Scientist: The target is the DUF4288 domain-containing protein from Roseburia sp. 1XD42-69, possibly just one domain of it: MKYYHAAPREIMVKIAGEGIIKKSWDGMVYLCKEAVDSCKFLIMRGMKEMSVIEIELDENEVAESYDHSEAFFKCKAYMHNGDIKLTGKERIWDYSFNV

The starting nanobody, numbered sequentially along the chain, is: QVQLQESGGGLVQAGGSLRLSCAASGGDLSNAIVAWFRQAPGKAREFAAGISWSTGTKDYEDSVKGRFTISRDNAKNTMYLQMNSLKPEDTAVYYCAALRGEGSGLPNYGPFQRYWGKGTQVTVSS

The two are predicted to dock like this:
């Protein structure tokens, strides 16, 4: 299954170069099923420039997140427990949003 | 397409210095972040230093901050990494990378282009 992770462009440079998406403080990597949906949380934090990486994961490696952000943004978020190792062939896109 | 060639690696004693070069050809680095990554044997590749080609904004991994200095020469299409106060733990293959995407308007996306050099060995002996 394909999942999407958004990050600031300078962070995505590190992700792509290191070949790993590091877990956040809560031990999770947050994902969406749609590329633009993965950007929504960063846009709400005031970010206009970001990158999105497409990741192939098994459905048993992710769990659906039921935080209040889903109801507000009308999108589903998913969680991966721990770091995600990359193959180095993942598709990455730059996104630019005007507010 | 952009081709990257590293040079300046070698063997040096702890406390010594090296200067790595990364020459770009076959394109320009406009709108790229150009960076050094390093990989020690049996370890994951890690970011060491990066520079935005357009703005000159620099970023460093904490373990090299204050010892390494990244710079660029636009006229020569070349990036440099000055490595001072080298430690045995700095021993690694150092890779030059150029990473850029395309962006305009709203919403906008395009392919993220990734270019890598072949790497240059840096060995720091105690």
């Amino acid at each position: 299954m394909k999942y999407y992770h958004a990050a600031p462009r300078e962070i995505m440079v590190k992700i792509a170069g290191e070949g790993i998406i590091k877990k956040s403080w809560d031990g999770m990597v947050y994902l969406c099923k749609e590329a633009v949906d993965s950007c929504k949380f960063l846009i709400m934090r005031g970010m206009k420039e970001m990158s999105v990486i497409e990741i192939e994961l098994d459905e048993n490696e992710v769990a659906e997140s039921y935080d209040h952000s889903e109801a507000f943004f009308k999108c589903k978020a998913y969680m991966h427990n721990g770091d995600i190792k990359l193959t180095g062939k993942e598709r990455i896109w730059d996104y630019s949003f005007n507010v | 397409q952009v081709q990257l060639q590293e040079s300046g690696g070698g063997l040096v004693q702890a406390g010594g210095s090296l200067r790595l070069s990364c020459a770009a050809s076959g394109g320009d680095l406009s709108n790229a972040i150009v960076a050094w990554f390093r990989q020690a044997p049996g370890k994951a590749r890690e970011f060491a230093a990066g520079i935005s080609w357009s703005t000159g904004t620099k970023d460093y991994e904490d373990s090299v901050k204050g010892r390494f200095t990244i710079s660029r020469d636009n006229a020569k299409n070349t990036m440099y990494l000055q490595m001072n106060s080298l430690k045995p733990e700095d021993t690694a293959v150092y890779y030059c990378a150029a990473l850029r995407g395309e962006g305009s308007g709203l919403p906008n996306y395009g392919p993220f282009q990734r270019y890598w050099g072949k790497g240059t060995q840096v060995t720091v002996s105690s």

Colleague: All structures and outcomes here are computed predictions, with no binding measurements behind them.

Scientist: In the nanobody's CDR3, Gly101 makes a backbone hydrogen bond to the target's Asp94. What does G101F do?

Colleague: Predicted affinity falls sharply, and the variant has no reliable binding pose. A bulky ring may not fit where the loop approaches the target so closely.

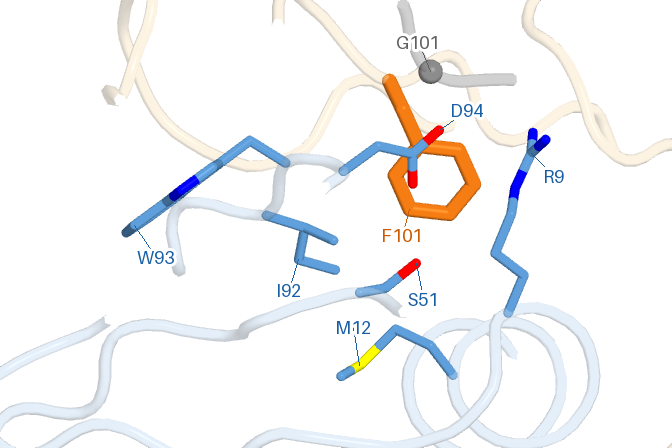
G101F near target Arg9, Trp93 and Asp94, with the old side chain gray, the new one orange and target residues blue. These views use one predicted model apiece and draw its polar contacts as dashes; the discussion ignores those that don't recur across predictions.

Scientist: Pro111, also in CDR3, only grazes the target's Ile92 and Trp93. How about P111W?

Colleague: That is expected to hurt, and the complex becomes uncertain. Proline restricts the backbone, so it may matter more for loop shape than for contact.

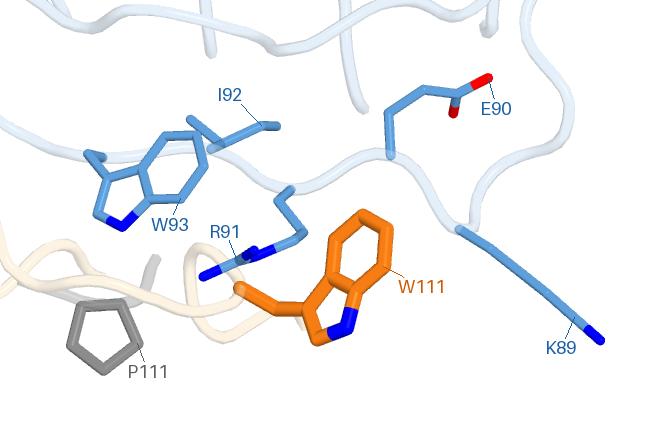
P111W laid onto the earlier design's pose, with target Arg91, Ile92 and Trp93.

Scientist: Its neighbor Gly110 brushes the same two target residues. What happens with G110R?

Colleague: Predicted affinity rises, making this the running best. Arg110 forms a backbone-to-backbone hydrogen bond with target Asp94, while Gly101 loses its bond there and nanobody Pro107 leaves target Phe97. Replacing flexible glycine may steady the loop against this strand, and a positive charge may suit the acidic aspartate, though no salt bridge appears.

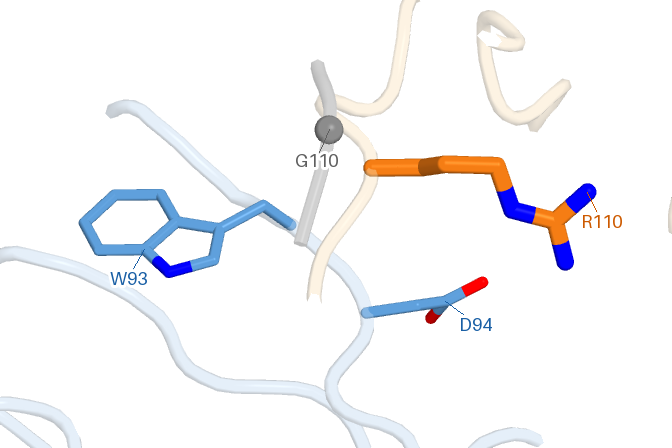
G110R beside target Trp93 and Asp94.

Scientist: Arg114 in CDR3 hydrogen-bonds to the backbone of target Gly88 and Glu90 and rests against Ile92. What about R114Y?

Colleague: A large predicted loss, with no dependable pose. Arginine can donate hydrogen bonds to several backbone carbonyls at once, which tyrosine's single hydroxyl probably cannot reproduce in this target loop.

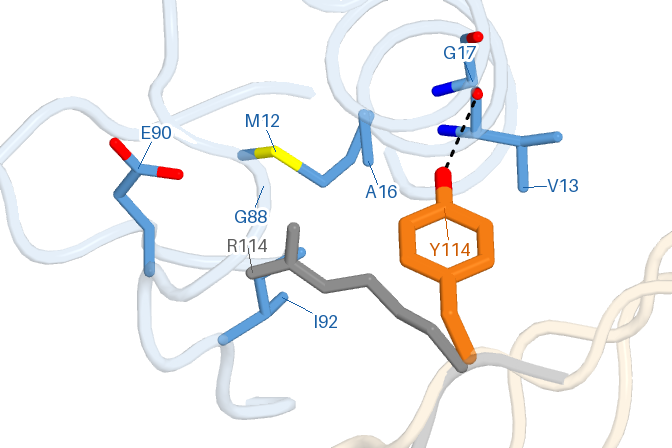
R114Y with target Gly88, Glu90 and Ile92.

Scientist: Phe112 in CDR3 pairs its backbone with target Ile92 and packs against Ile92 and Asp94. How does F112D fare?

Colleague: It is expected to reduce affinity greatly, and the nanobody cannot be placed with confidence. Aspartate removes the ring's packing surface and would put a negative charge near Asp94, both likely unfavorable.

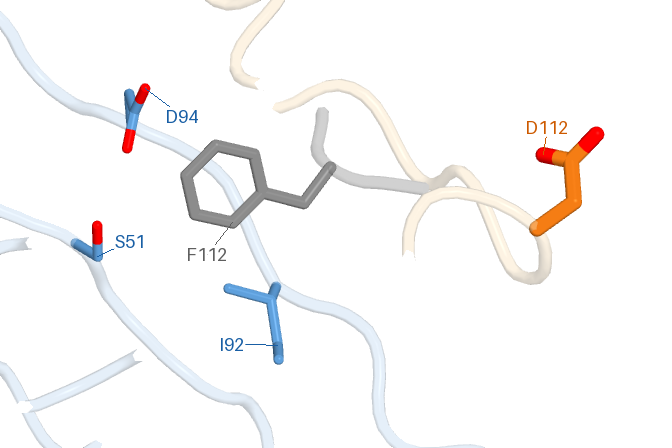
F112D laid onto the earlier design's pose, with target Ser51, Ile92 and Asp94.

Scientist: Back at Arg114, with its bonds to the target's Gly88 and Glu90, what does R114K give?

Colleague: Predicted affinity drops steeply, and no convincing pose emerges. Lysine keeps the charge, so the site seems to need arginine's reach and flat, branched hydrogen-bonding group.

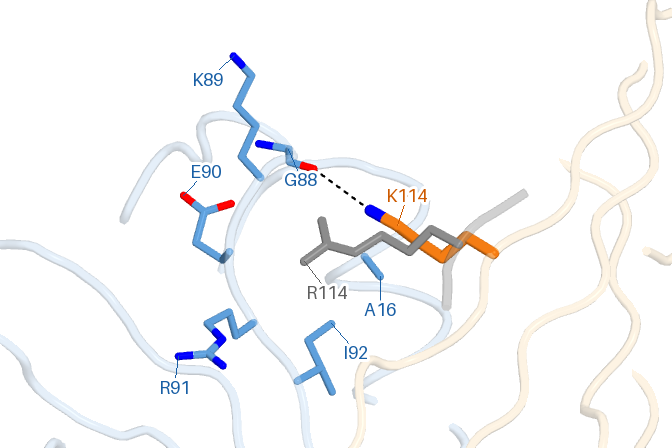
R114K with target Gly88, Glu90 and Ile92.

Scientist: And P111L, replacing the proline that lightly touches target Ile92 and Trp93?

Colleague: That is a predicted loss, even though Leu111 packs against Trp93. With both tryptophan and leucine falling short, proline's backbone constraint looks more valuable than added hydrophobic surface.

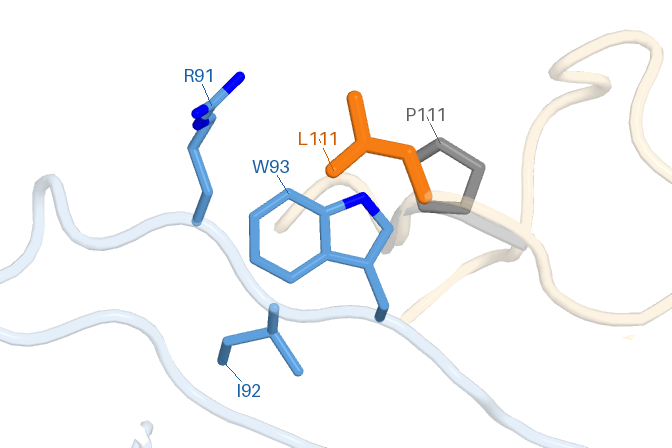
P111L beside target Arg91, Ile92 and Trp93.

Scientist: Ala35, at the end of CDR1, has only marginal contact with Val13 in the target's helix. What follows from A35G?

Colleague: It is expected to hurt badly, leaving the binding mode unresolved. So faint a contact hardly explains that. Glycine might loosen the nanobody strand that supports the binding surface.

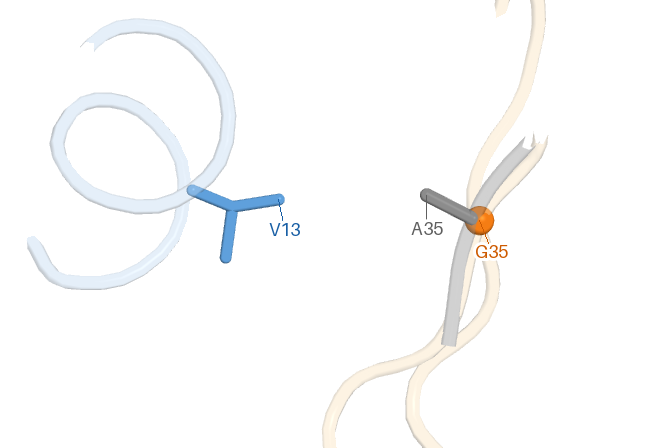
A35G laid onto the earlier design's pose, with target Val13.

Scientist: The running best has Arg110 bonded backbone to backbone with target Asp94. What does R110N do?

Colleague: Predicted affinity falls a long way. Yet Asn110 keeps that bond, Gly101 regains its own to Asp94, and nanobody Phe47 gains packing on target Glu18, while nanobody Ile33 loses target Arg9. These contacts don't account for the size of the loss, but they suggest the backbone bond alone is insufficient.

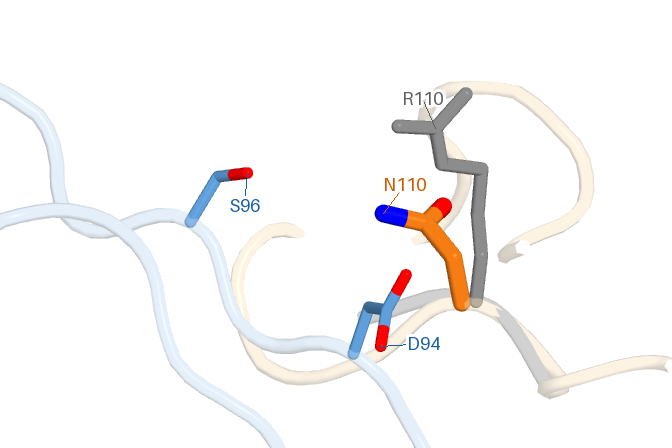
R110N with target Asp94 and Ser96.

Scientist: And R110Q, at that same arginine bonded to Asp94?

Colleague: The substitution is expected to reduce affinity, though less severely. Gln110 only skims target Ile92, Trp93 and Asp94, and Arg114 loses its bond to Gly88. Meanwhile Ile33 picks up target Glu10, and Gly101 bonds to Asp94 again. Arginine outperforms glycine and both neutral amides, so its charge or length may be what counts.

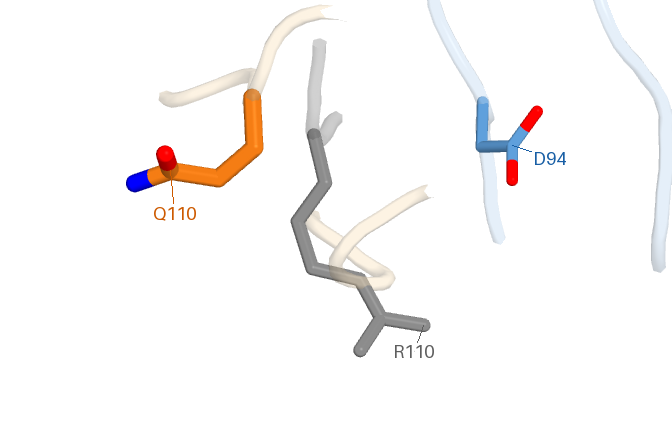
R110Q beside target Asp94.

Scientist: Leu99 in CDR3 sits against Val13 of the target's helix. How about L99F?

Colleague: This is expected to enhance affinity, and it joins G110R in the running best. Phe99 covers both Val13 and Ala16 and makes a backbone hydrogen bond to target Arg9, while Phe112 gains packing on target Trp93. The broader ring plausibly fills the space over these small nonpolar residues better.

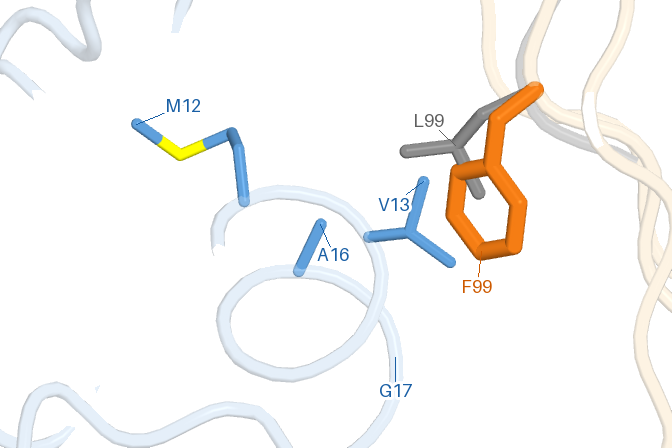
L99F with target Met12, Val13, Ala16 and Gly17.

Scientist: In that design, Tyr109 of CDR3 lies against target Trp93 and Tyr95. What does Y109P bring?

Colleague: A predicted gain, so it is carried forward with the other two. Pro109 touches the same two residues, so the contacts alone don't explain it. Proline stacks well on aromatic rings and may also hold the loop in its bound shape.

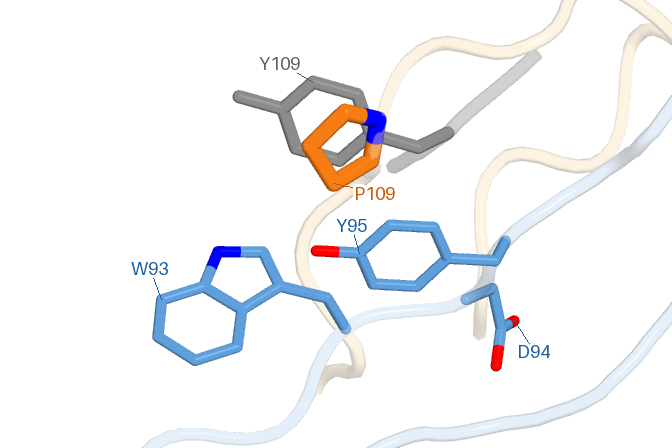
Y109P with target Trp93, Asp94 and Tyr95.

Scientist: Gly101 now makes only glancing contact with target Arg9 and Asp94. What about G101T?

Colleague: Predicted affinity is essentially unchanged, and glycine stays. Thr101 hydrogen-bonds to both residues and packs on Asp94, but those bonds may merely replace ones to water. A small side chain seems to fit, whereas phenylalanine was poorly tolerated in the starting design.

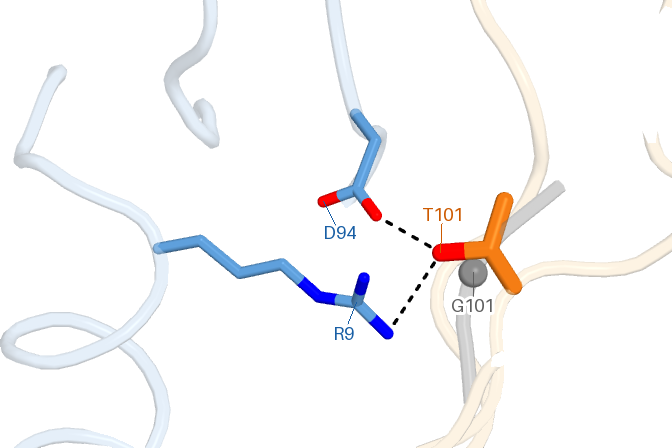
G101T with target Arg9 and Asp94.

Scientist: Arg114 still bonds to target Gly88 and Glu90 and leans on Ile92. How does R114L come out?

Colleague: It is expected to hurt. Leu114 makes no lasting contact with the target, and its side chain cannot form hydrogen bonds. Like tyrosine and lysine, it apparently cannot replace arginine's hold on that loop.

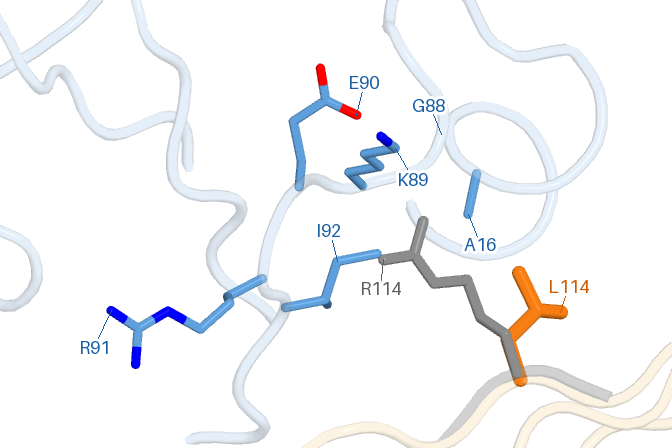
R114L with target Gly88, Glu90 and Ile92.

Scientist: Asn108 in CDR3 just brushes target Asp94 and Ser96. What is the effect of N108E?

Colleague: Predicted affinity holds about level, so the running best keeps asparagine. Glu108 has no persistent target contact and probably faces solvent, where its charge matters little.

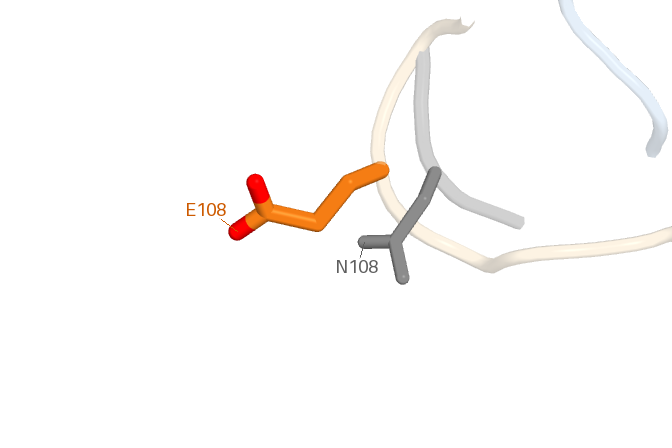
N108E, with no target residue close enough to be drawn.

Scientist: Phe99 packs against target Val13 and Ala16. What happens with F99Y?

Colleague: Predicted affinity falls. Tyr99 keeps Val13 but loses Ala16, and Arg114 stops packing on Ile92, although nanobody Phe37 gains target Lys14. The added hydroxyl may be awkward to bury against this nonpolar patch, displacing the ring.

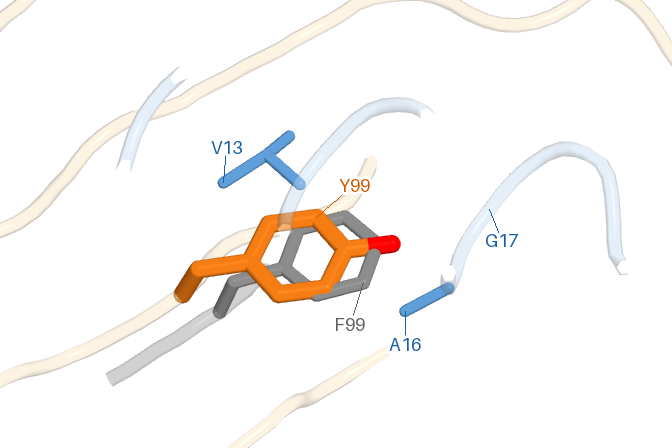
F99Y with target Val13, Ala16 and Gly17.

Scientist: Which design is best overall?

Colleague: The one with L99F+Y109P+G110R, a large predicted gain over the start, with a confidently modelled interface: QVQLQESGGGLVQAGGSLRLSCAASGGDLSNAIVAWFRQAPGKAREFAAGISWSTGTKDYEDSVKGRFTISRDNAKNTMYLQMNSLKPEDTAVYYCAAFRGEGSGLPNPRPFQRYWGKGTQVTVSS

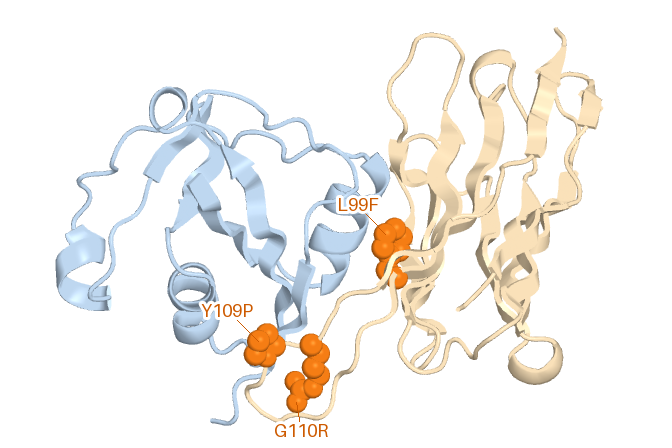
The whole final complex, with the target pale blue, the nanobody pale orange and the side chains that differ from the start as orange spheres.

Scientist: So what does this target want from a binder?

Colleague: The predictions favor gripping two surfaces. On the target's helix, Val13 and Ala16 suit a nonpolar ring, with phenylalanine at nanobody position 99 preferred to leucine or tyrosine. Around it, nanobody Ile33, Phe37, Phe47 and Trp116 pack along the helix, Asn31 and Arg45 add hydrogen bonds, and Asp59 forms a salt bridge with target Lys14, though none of these was varied.

On the target's strand, the predictions favor CDR3 backbone pairing, Arg110 with Asp94 and Phe112 with Ile92, together with packing by Phe112 and by Pro109, which lies on Trp93 and Tyr95. The adjoining target loop, at Gly88 and Glu90, appears to call specifically for arginine at nanobody position 114.

In the nanobody, the predictions argue against a bulky ring at 101, neutral amides at 110, aspartate at 112, and giving up Pro111 or Ala35, however slight their contacts. Thr101 and Glu108 look tolerated but bring no expected benefit.